The binder covers a stretch of β-sheet and its flanking loops on the DUF3558 domain-containing protein from Blastococcus sp. CT_GayMR19, a surface where threonines and aliphatic side chains lie among acidic and amide groups.

Target sequence: MGAPPPVEPCSLLGDEEMAGILSEQLPADEGAVTVTSESSSLGGGGTCTYSWTRDTWGEGSGKEFTITLMSPTDLTYSAAIGERTPIEGVGDEAFVTSENYFARVGDVVVHLVNLQETPEASVAVLTAAAGKL

Starting minibinder, 78 residues: FSPEEMIRMAERAKETLRAILEDLKDDEAENAVFLKKLIRQQIKVLDYVIEQGGKGPASPLDQAELLVARYERYKARQ

Modelled complex:
């Protein structure tokens, strides 16, 4: 096993750093991005759920996505089903299939469930997360 | 989990996810459409777990539970 990432996936990208990434990738005229996050015990504490909103959105209009850290042998990654679209320049290998983004760095896989925004925003988050490994 | 337990849990997770799809079948809100896409993909992953005889870690079950929780939050906002 190579040098492990932080044990807790929420510490990989903190709330302020995530808000910065989303702000850079998304239209500025929708207001400030606010992010909160919660670590989940599901998957042995390997999942971070990010909840986020923008100042121009109404109450209850927030969005969420998850980042999960897993082994390359995990079936979620190793058997990722459907047509894979490669993502260049992210980790050792990266791709998207449907709404699931994956990047592997050595023995660790970052799994990102789509942000419900542009593919470019999802790739930016995936790239930043992979860069922390 | 034993392989047999994993298969049973994957089948039950699929049943739950299918029930959610049925509940949302006519819901065309952006968040519902997106959630349905995620659920359909997770069902395919669970099918693969069953096809492989229930071997491997439990993360596909954990991912299914995350989607159920996401659905529950969606419904609570209605």
């Amino acid at each position: 096993m190579g040098a492990p990432p932080p044990v807790e996936p929420c510490s990989l990208l903190g709330d302020e750093e995530m808000a910065g990434i989303l702000s850079e990738q998304l239209p500025a005229d929708e207001g400030a991005v606010t992010v909160t996050s919660e670590s989940s015990s599901l998957g042995g504490g390997g999942t971070c759920t990010y909840s986020w909103t923008r100042d121009t959105w109404g109450e209850g209009s927030g969005k969420e996505f998850t980042i999960t850290l897993m082994s390359p042998t995990d079936l979620t990654y190793s058997a990722a089903i459907g047509e894979r679209t490669p993502i260049e320049g992210v980790g050792d290998e990266a791709f998207v299939t449907s709404e699931n983004y994956f990047a592997r760095v050595g023995d660790v896989v970052v799994h990102l469930v789509n942000l419900q925004e542009t593919p470019e925003a999802s790739v930016a988050v995936l790239t930043a997360a992979a860069g922390k490994l | 989990f034993s392989p047999e337990e994993m298969i049973r849990m994957a089948e039950r997770a699929k049943e739950t996810l299918r029930a959610i799809l049925e509940d949302l079948k006519d819901d065309e809100a952006e968040n519902a459409v997106f959630l349905k896409k995620l659920i359909r993909q997770q069902i395919k992953v669970l099918d693969y777990v069953i096809e492989q005889g229930g071997k491997g870690p439990a993360s596909p079950l954990d991912q299914a539970e995350l989607l159920v929780a996401r659905y529950e939050r969606y419904k609570a906002r209605q």

However plausible, the structures and binding effects here are computed, not measured.

Binder helix 2 lies against target Ala79, Ile81, Ser98, Glu99 and Gln116, while helix 3 runs from target Asp74 past Leu42 to Glu64. Each trial mutates the working design, the best so far, and only a predicted improvement is carried forward.

The first trial combines Q41R, Y48N and S59I, and by the model's reckoning the variant is a weaker binder than the start. Binder Tyr48 rests on target Ala79 and Ile81, which the smaller, polar asparagine hardly reaches. Binder Ile59 still meets target Asp74 but lacks the serine's hydrogen bonds to Asp74 and Thr76, and binder residue 41 shifts from target Ser98 to Asn100. Any of these could contribute.

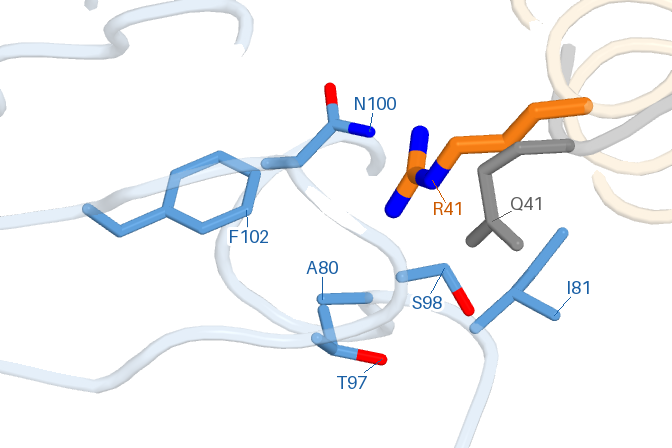
Q41R near target Ile81, Ser98 and Asn100, with the old side chain gray, the new one orange and target residues blue. The close-ups each come from a single predicted structure, whose polar contacts are dashed; the description keeps to bonds found in a majority of the models.

With V45L and Q63E in place, the binder is predicted to outbind the working design. Binder Val45 has no lasting partner, whereas leucine, a carbon longer, reaches target Thr76. Binder residue 63 moves its hydrogen bond from target Thr68 to Thr76. Together these contacts seem to outweigh placing a carboxylate near target Asp74, and both mutations are kept.

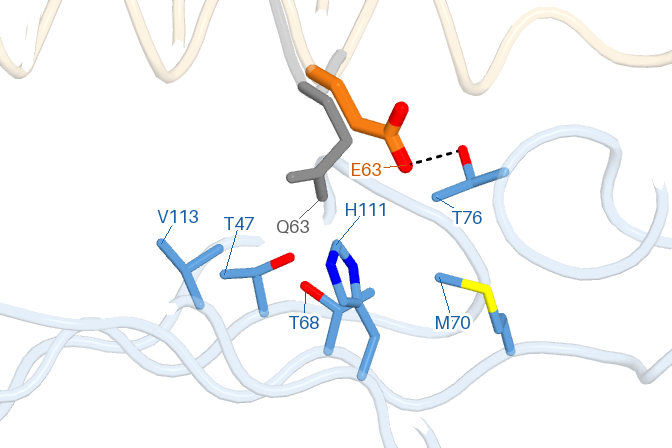
Q63E among target Thr68, Met70, Thr76 and His111.

Q41H with S59Y gives a far looser modelled hold than the working design's. Binder Gln41 now hydrogen-bonds to target Ser98 and Asn100, and binder Ser59 to target Asp74. Tyrosine may be too bulky for the serine's site, but the variant cannot be placed reliably, so its contacts are unknown.

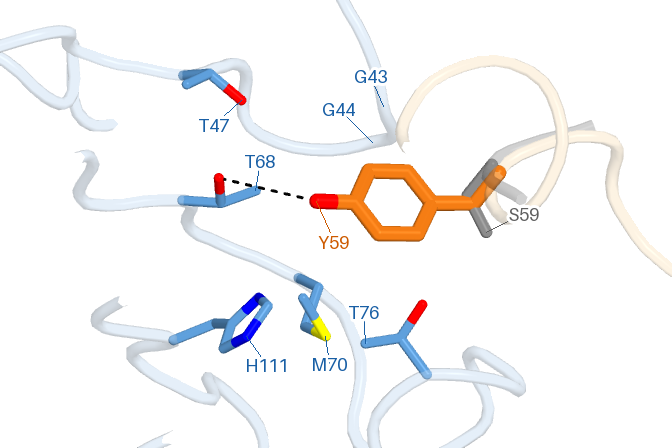
S59Y beside target Gly43, Met70 and Thr76.

For Q41H paired with D62H, predicted affinity is much lower. Binder His41 keeps the hydrogen bond to target Asn100 and touches Ile81 and Ser98, but no longer bonds to the serine. Binder His62 retains the aspartate's bond to the target Gly43 backbone while losing Leu42. These modest changes don't readily explain so large a drop.

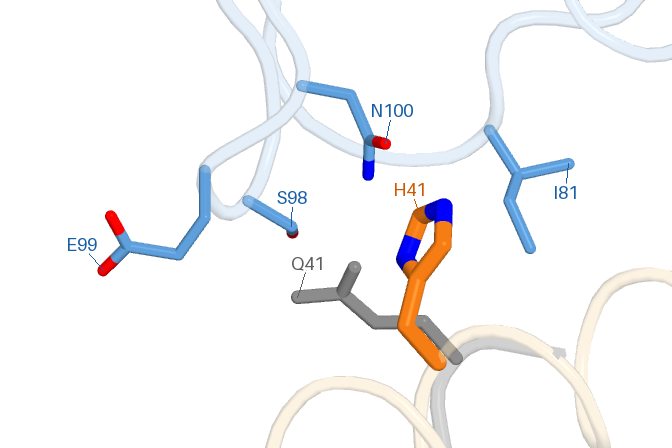
Q41H with target Ile81, Ser98 and Asn100.

The model reckons the R12E and R73K variant a much weaker binder. Binder residue 12, on helix 1, makes no steady target contact in either form, and binder Lys73 preserves the arginine's salt bridge to target Glu64. Binder Leu38 does lose target Glu99. The contacts explain little, though the charge reversal might disturb the binder's fold or suit an acidic surface poorly.

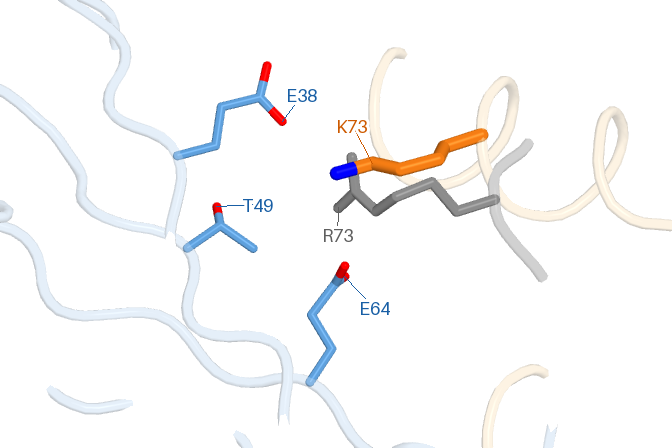
R73K near target Glu38, Thr49 and Glu64.

Carrying D62H, R70F and R73K, the binder is expected to roughly match the working design. Binder Arg70 hydrogen-bonds to target Gln116 and the Glu64 backbone; phenylalanine instead lies against target Glu64, Phe65, Thr66 and Asn114. Binder Lys73 touches target Glu64 without a salt bridge, and binder His62 merely rests on target Gly43. Binder Glu30 and Asn31 lose their polar links as Leu38 and Leu66 gain packing. The exchange apparently evens out, and the working design stands.

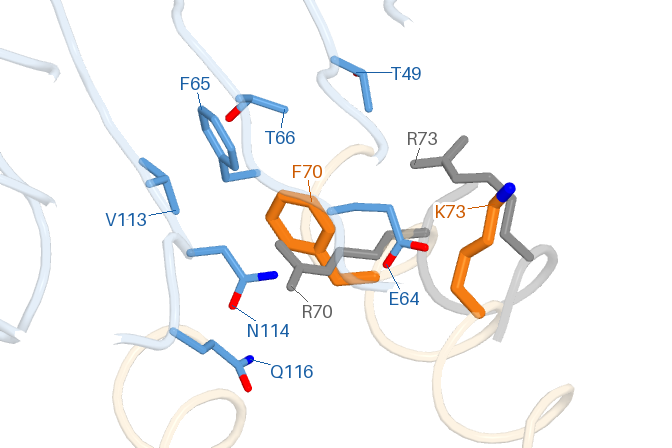
R70F and R73K by target Glu64, Phe65, Thr66 and Asn114.

Judged against the working design, the D62N and R70M variant's computed grip is far looser. Methionine cannot reproduce binder Arg70's hydrogen bonds and offers no flat ring in return, while asparagine removes the charge beside target Gly43. Either might matter, but there is no dependable structure to check.

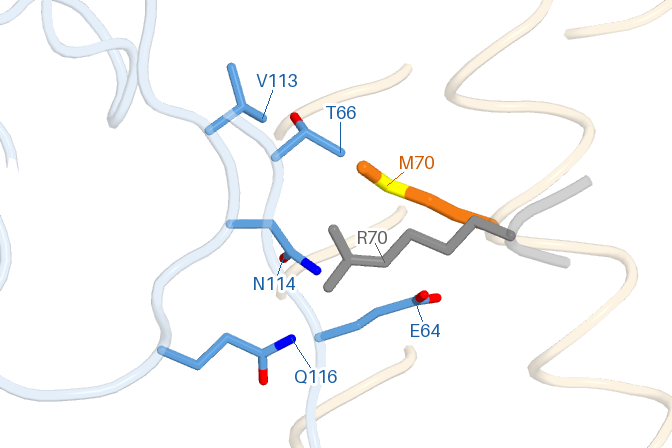
R70M with target Glu64, Thr66 and Gln116.

R8E, Q41H and L45I together lower the predicted affinity sharply. Binder Ile45 only grazes target Ile81, giving up the leucine's contact with Thr76, and binder Glu63 loses its hydrogen bond to that threonine. A β-branched side chain may fit poorly here. However, binder His41 also forfeits the bonds to target Ser98 and Asn100, and R8E reverses a charge away from the interface.

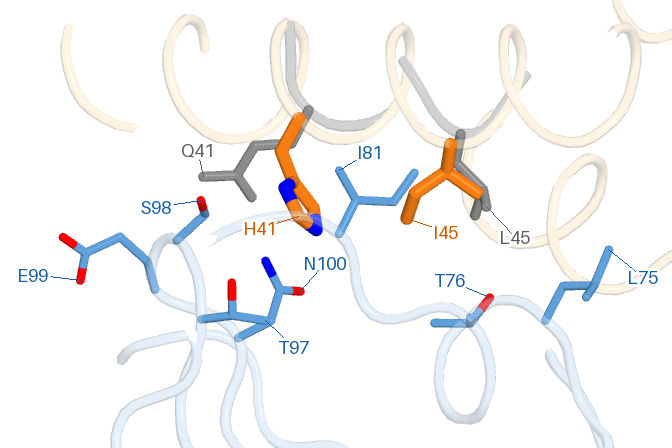
Q41H and L45I near target Thr76, Ile81 and Ser98.

By the model's estimate, K37V, E63D and E65D make a far weaker binder. No trustworthy pose emerges, so we can only reason from the old contacts. Valine cannot form binder Lys37's salt bridge to target Glu99, and a shorter acid at binder position 63 may fall short of target Thr76. Binder Glu65 has only a glancing contact with target Leu42 to lose.

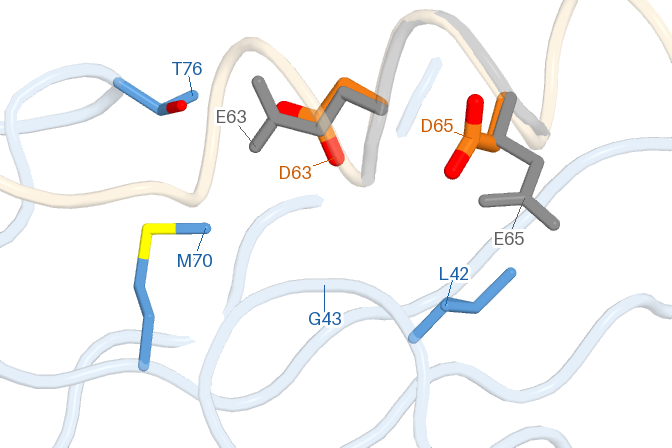
E63D and E65D, laid onto the earlier design's pose, near target Leu42, Met70 and Thr76.

With F34Q, K55R and L66A, the binder is predicted to underperform badly, and its placement is uncertain. In the working design, binder Phe34 spans target Glu99, Val113, Asn114 and Gln116, and binder Leu66 covers target Leu42 and Thr47. Binder Lys55, in a loop, just brushes target Leu75. Stripping nonpolar bulk from both interface helices is a likely cause.

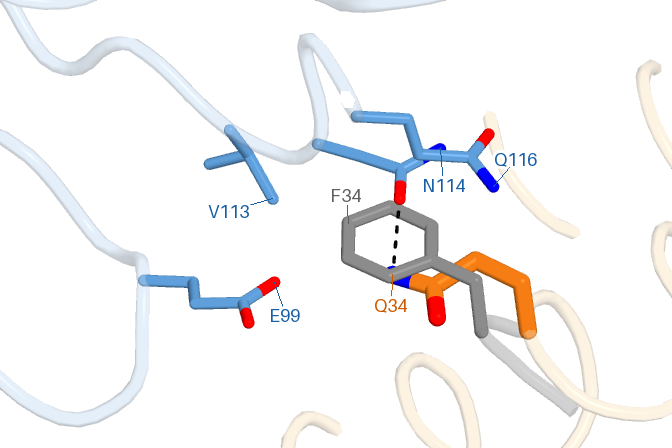
F34Q among target Glu99, Val113, Asn114 and Gln116.

The Y48F and R70F variant's modelled hold is looser than the working design's. Binder Phe48 keeps the tyrosine's contacts with target Ala79 and Ile81. Binder Phe70 again settles against target Glu64 through Thr66, while binder Glu30 and Asn31 lose their links to target Lys63, Gly62 and Gln116. Those losses or the missing hydroxyl could be responsible.

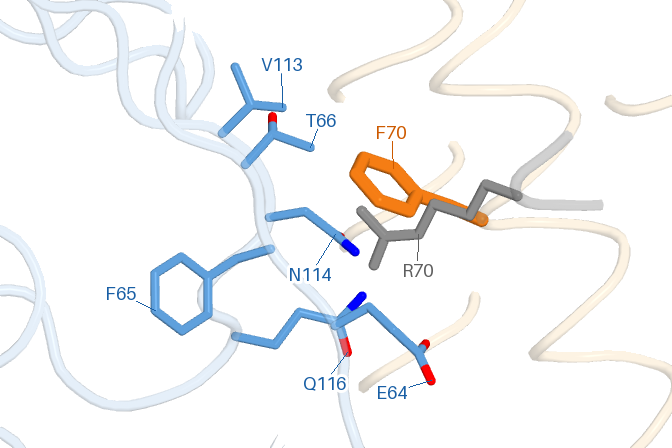
R70F beside target Glu64, Phe65, Thr66 and Asn114.

For F34L with Q41N, computed affinity is far lower. Binder Leu34 holds target Glu99 and Gln116 but misses Val113 and Asn114, which the ring reaches. Binder Asn41, a methylene shorter than glutamine, no longer hydrogen-bonds to target Ser98 or Asn100, and binder Arg70 loses its bond to target Gln116. Both replacements look too short for their sites.

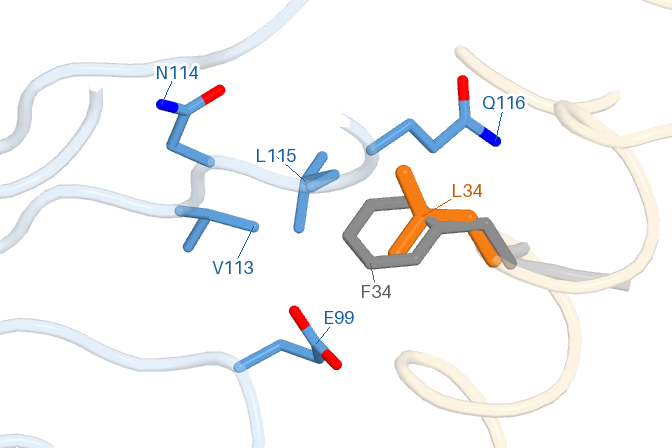
F34L near target Glu99, Val113, Asn114 and Gln116.

Q41H, R70F and R73K together make a stronger binder, by the model's reckoning. Binder His41 trades hydrogen bonds for packing against target Ile81 and Ser98. Binder Phe70 covers target Glu64, Phe65, Thr66 and Asn114, and binder Lys73 leans on Glu64 without the salt bridge. Binder Leu38 and Leu66 pick up target Asn114 and Thr66 respectively, as binder Glu30 and Asn31 lose their polar contacts. Each mutation has appeared in a losing combination, so the benefit seems to depend on context. All three join the working design.

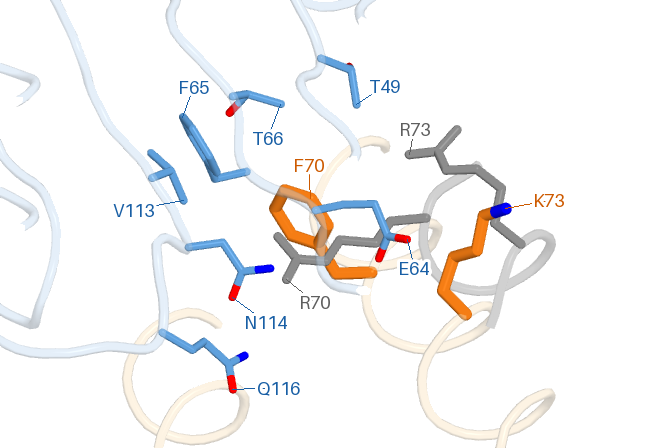
R70F and R73K with target Glu64, Phe65, Thr66 and Asn114.

With P57K and D62H added, the binder is expected to outbind this new working design. In the binder's loop, Pro57 sits against target Asp74, whereas lysine only skims Ser71 and Asp74. Binder His62 touches target Leu42 and Gly43, as the aspartate does, and binder His41 gains target Thr97. The aspartate's hydrogen bond is already absent in this background, so replacing it may cost little, and a more positive binder may suit the nearby acid. Both mutations are retained.

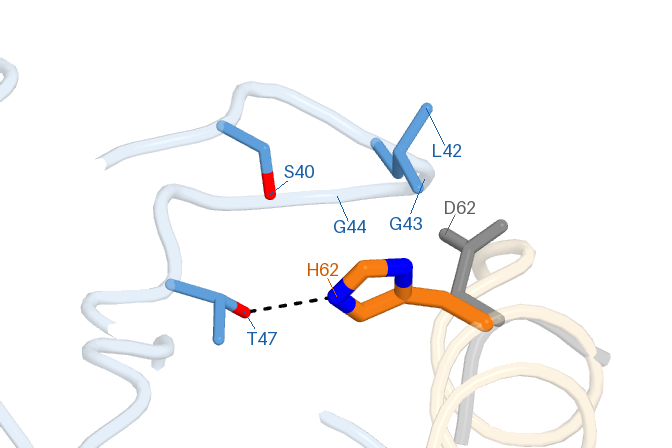
D62H near target Leu42, Gly43 and Thr47.

Y48F with F70E leaves the predicted hold far looser, with no convincing bound arrangement. Glutamate would replace the binder's ring with a negative charge next to target Glu64, plausibly adding repulsion to lost packing. Binder Tyr48, which now contacts target Leu75 as well as Ala79 and Ile81, loses its hydroxyl too, and the effects can't be separated.

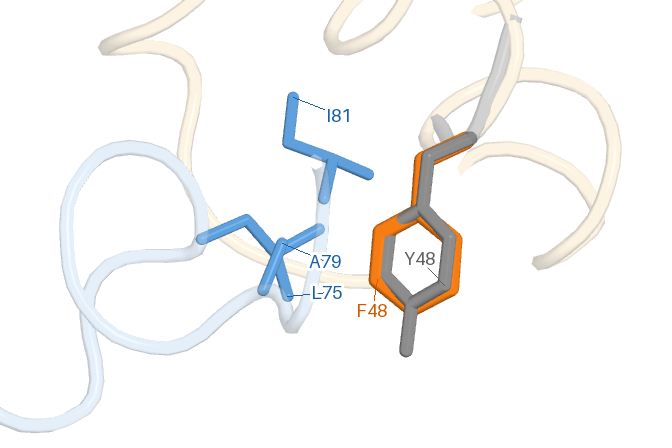
Y48F, laid onto the earlier design's pose, beside target Leu75, Ala79 and Ile81.

For F34Y and L38E, expected affinity is much lower than the working design's. Binder Phe34 and Leu38, a helical turn apart, share target Glu99 and Asn114, and the leucine also meets Val113. A carboxylate there would probably be poorly solvated and repelled by Glu99, and the added hydroxyl might crowd its neighbours. The variant's position is too uncertain to say.

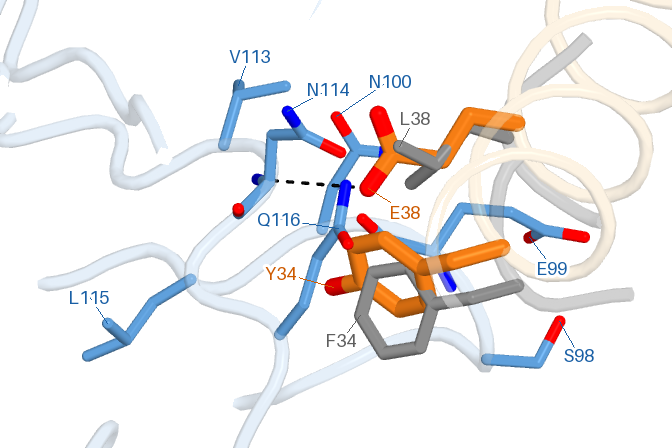
L38E and F34Y among target Glu99, Val113, Asn114 and Gln116.

The best design overall carries Q41H, V45L, P57K, D62H, Q63E, R70F and R73K. It is predicted to bind far better than the start, through a confidently modelled interface.

Final sequence: FSPEEMIRMAERAKETLRAILEDLKDDEAENAVFLKKLIRHQIKLLDYVIEQGGKGKASPLHEAELLVAFYEKYKARQ

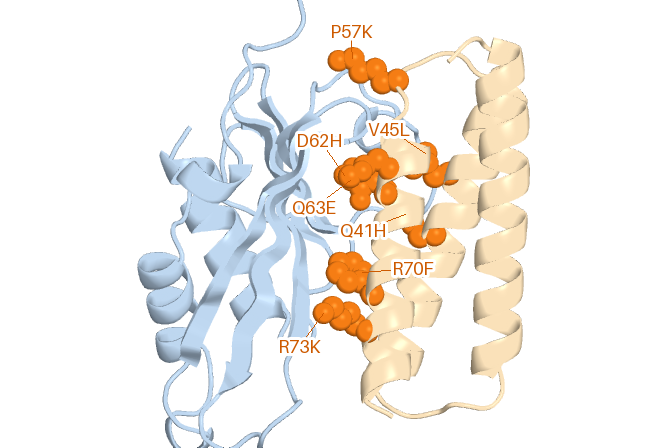
The final complex, with the target pale blue, the binder pale orange and side chains that differ from the start as orange spheres.

The predictions favor broad packing along both interface helices, with a few polar anchors. On binder helix 2, that means Phe34 and Leu38 over the target patch around Glu99, Val113 and Asn114, with binder Lys37 pairing with Glu99. Further along, binder His41, Leu45 and Tyr48 gather around target Ile81, the leucine also reaching Thr76.

On binder helix 3, they favor a small hydrogen-bonding Ser59 for target Asp74 and Thr76, and a glutamate at 63, which ends up bonded to target His111. Binder His62 covers target Leu42 and Gly43, binder Leu66 supplies nonpolar bulk over target Thr47 and Thr66, and binder Phe70 lays a ring along the strand bearing target Glu64. Basic side chains flank that acid, with binder Lys73 packing against it and binder Arg77 forming the salt bridge.

The predictions argue against shrinking binder positions 34, 41, 48 or 66, enlarging 59, or placing acids at 38 or 70. Because every mutation comes with others, these are inferences from combinations, and the binder's histidines at 41 and 62 appear in improved designs only alongside its Phe70 and Lys73.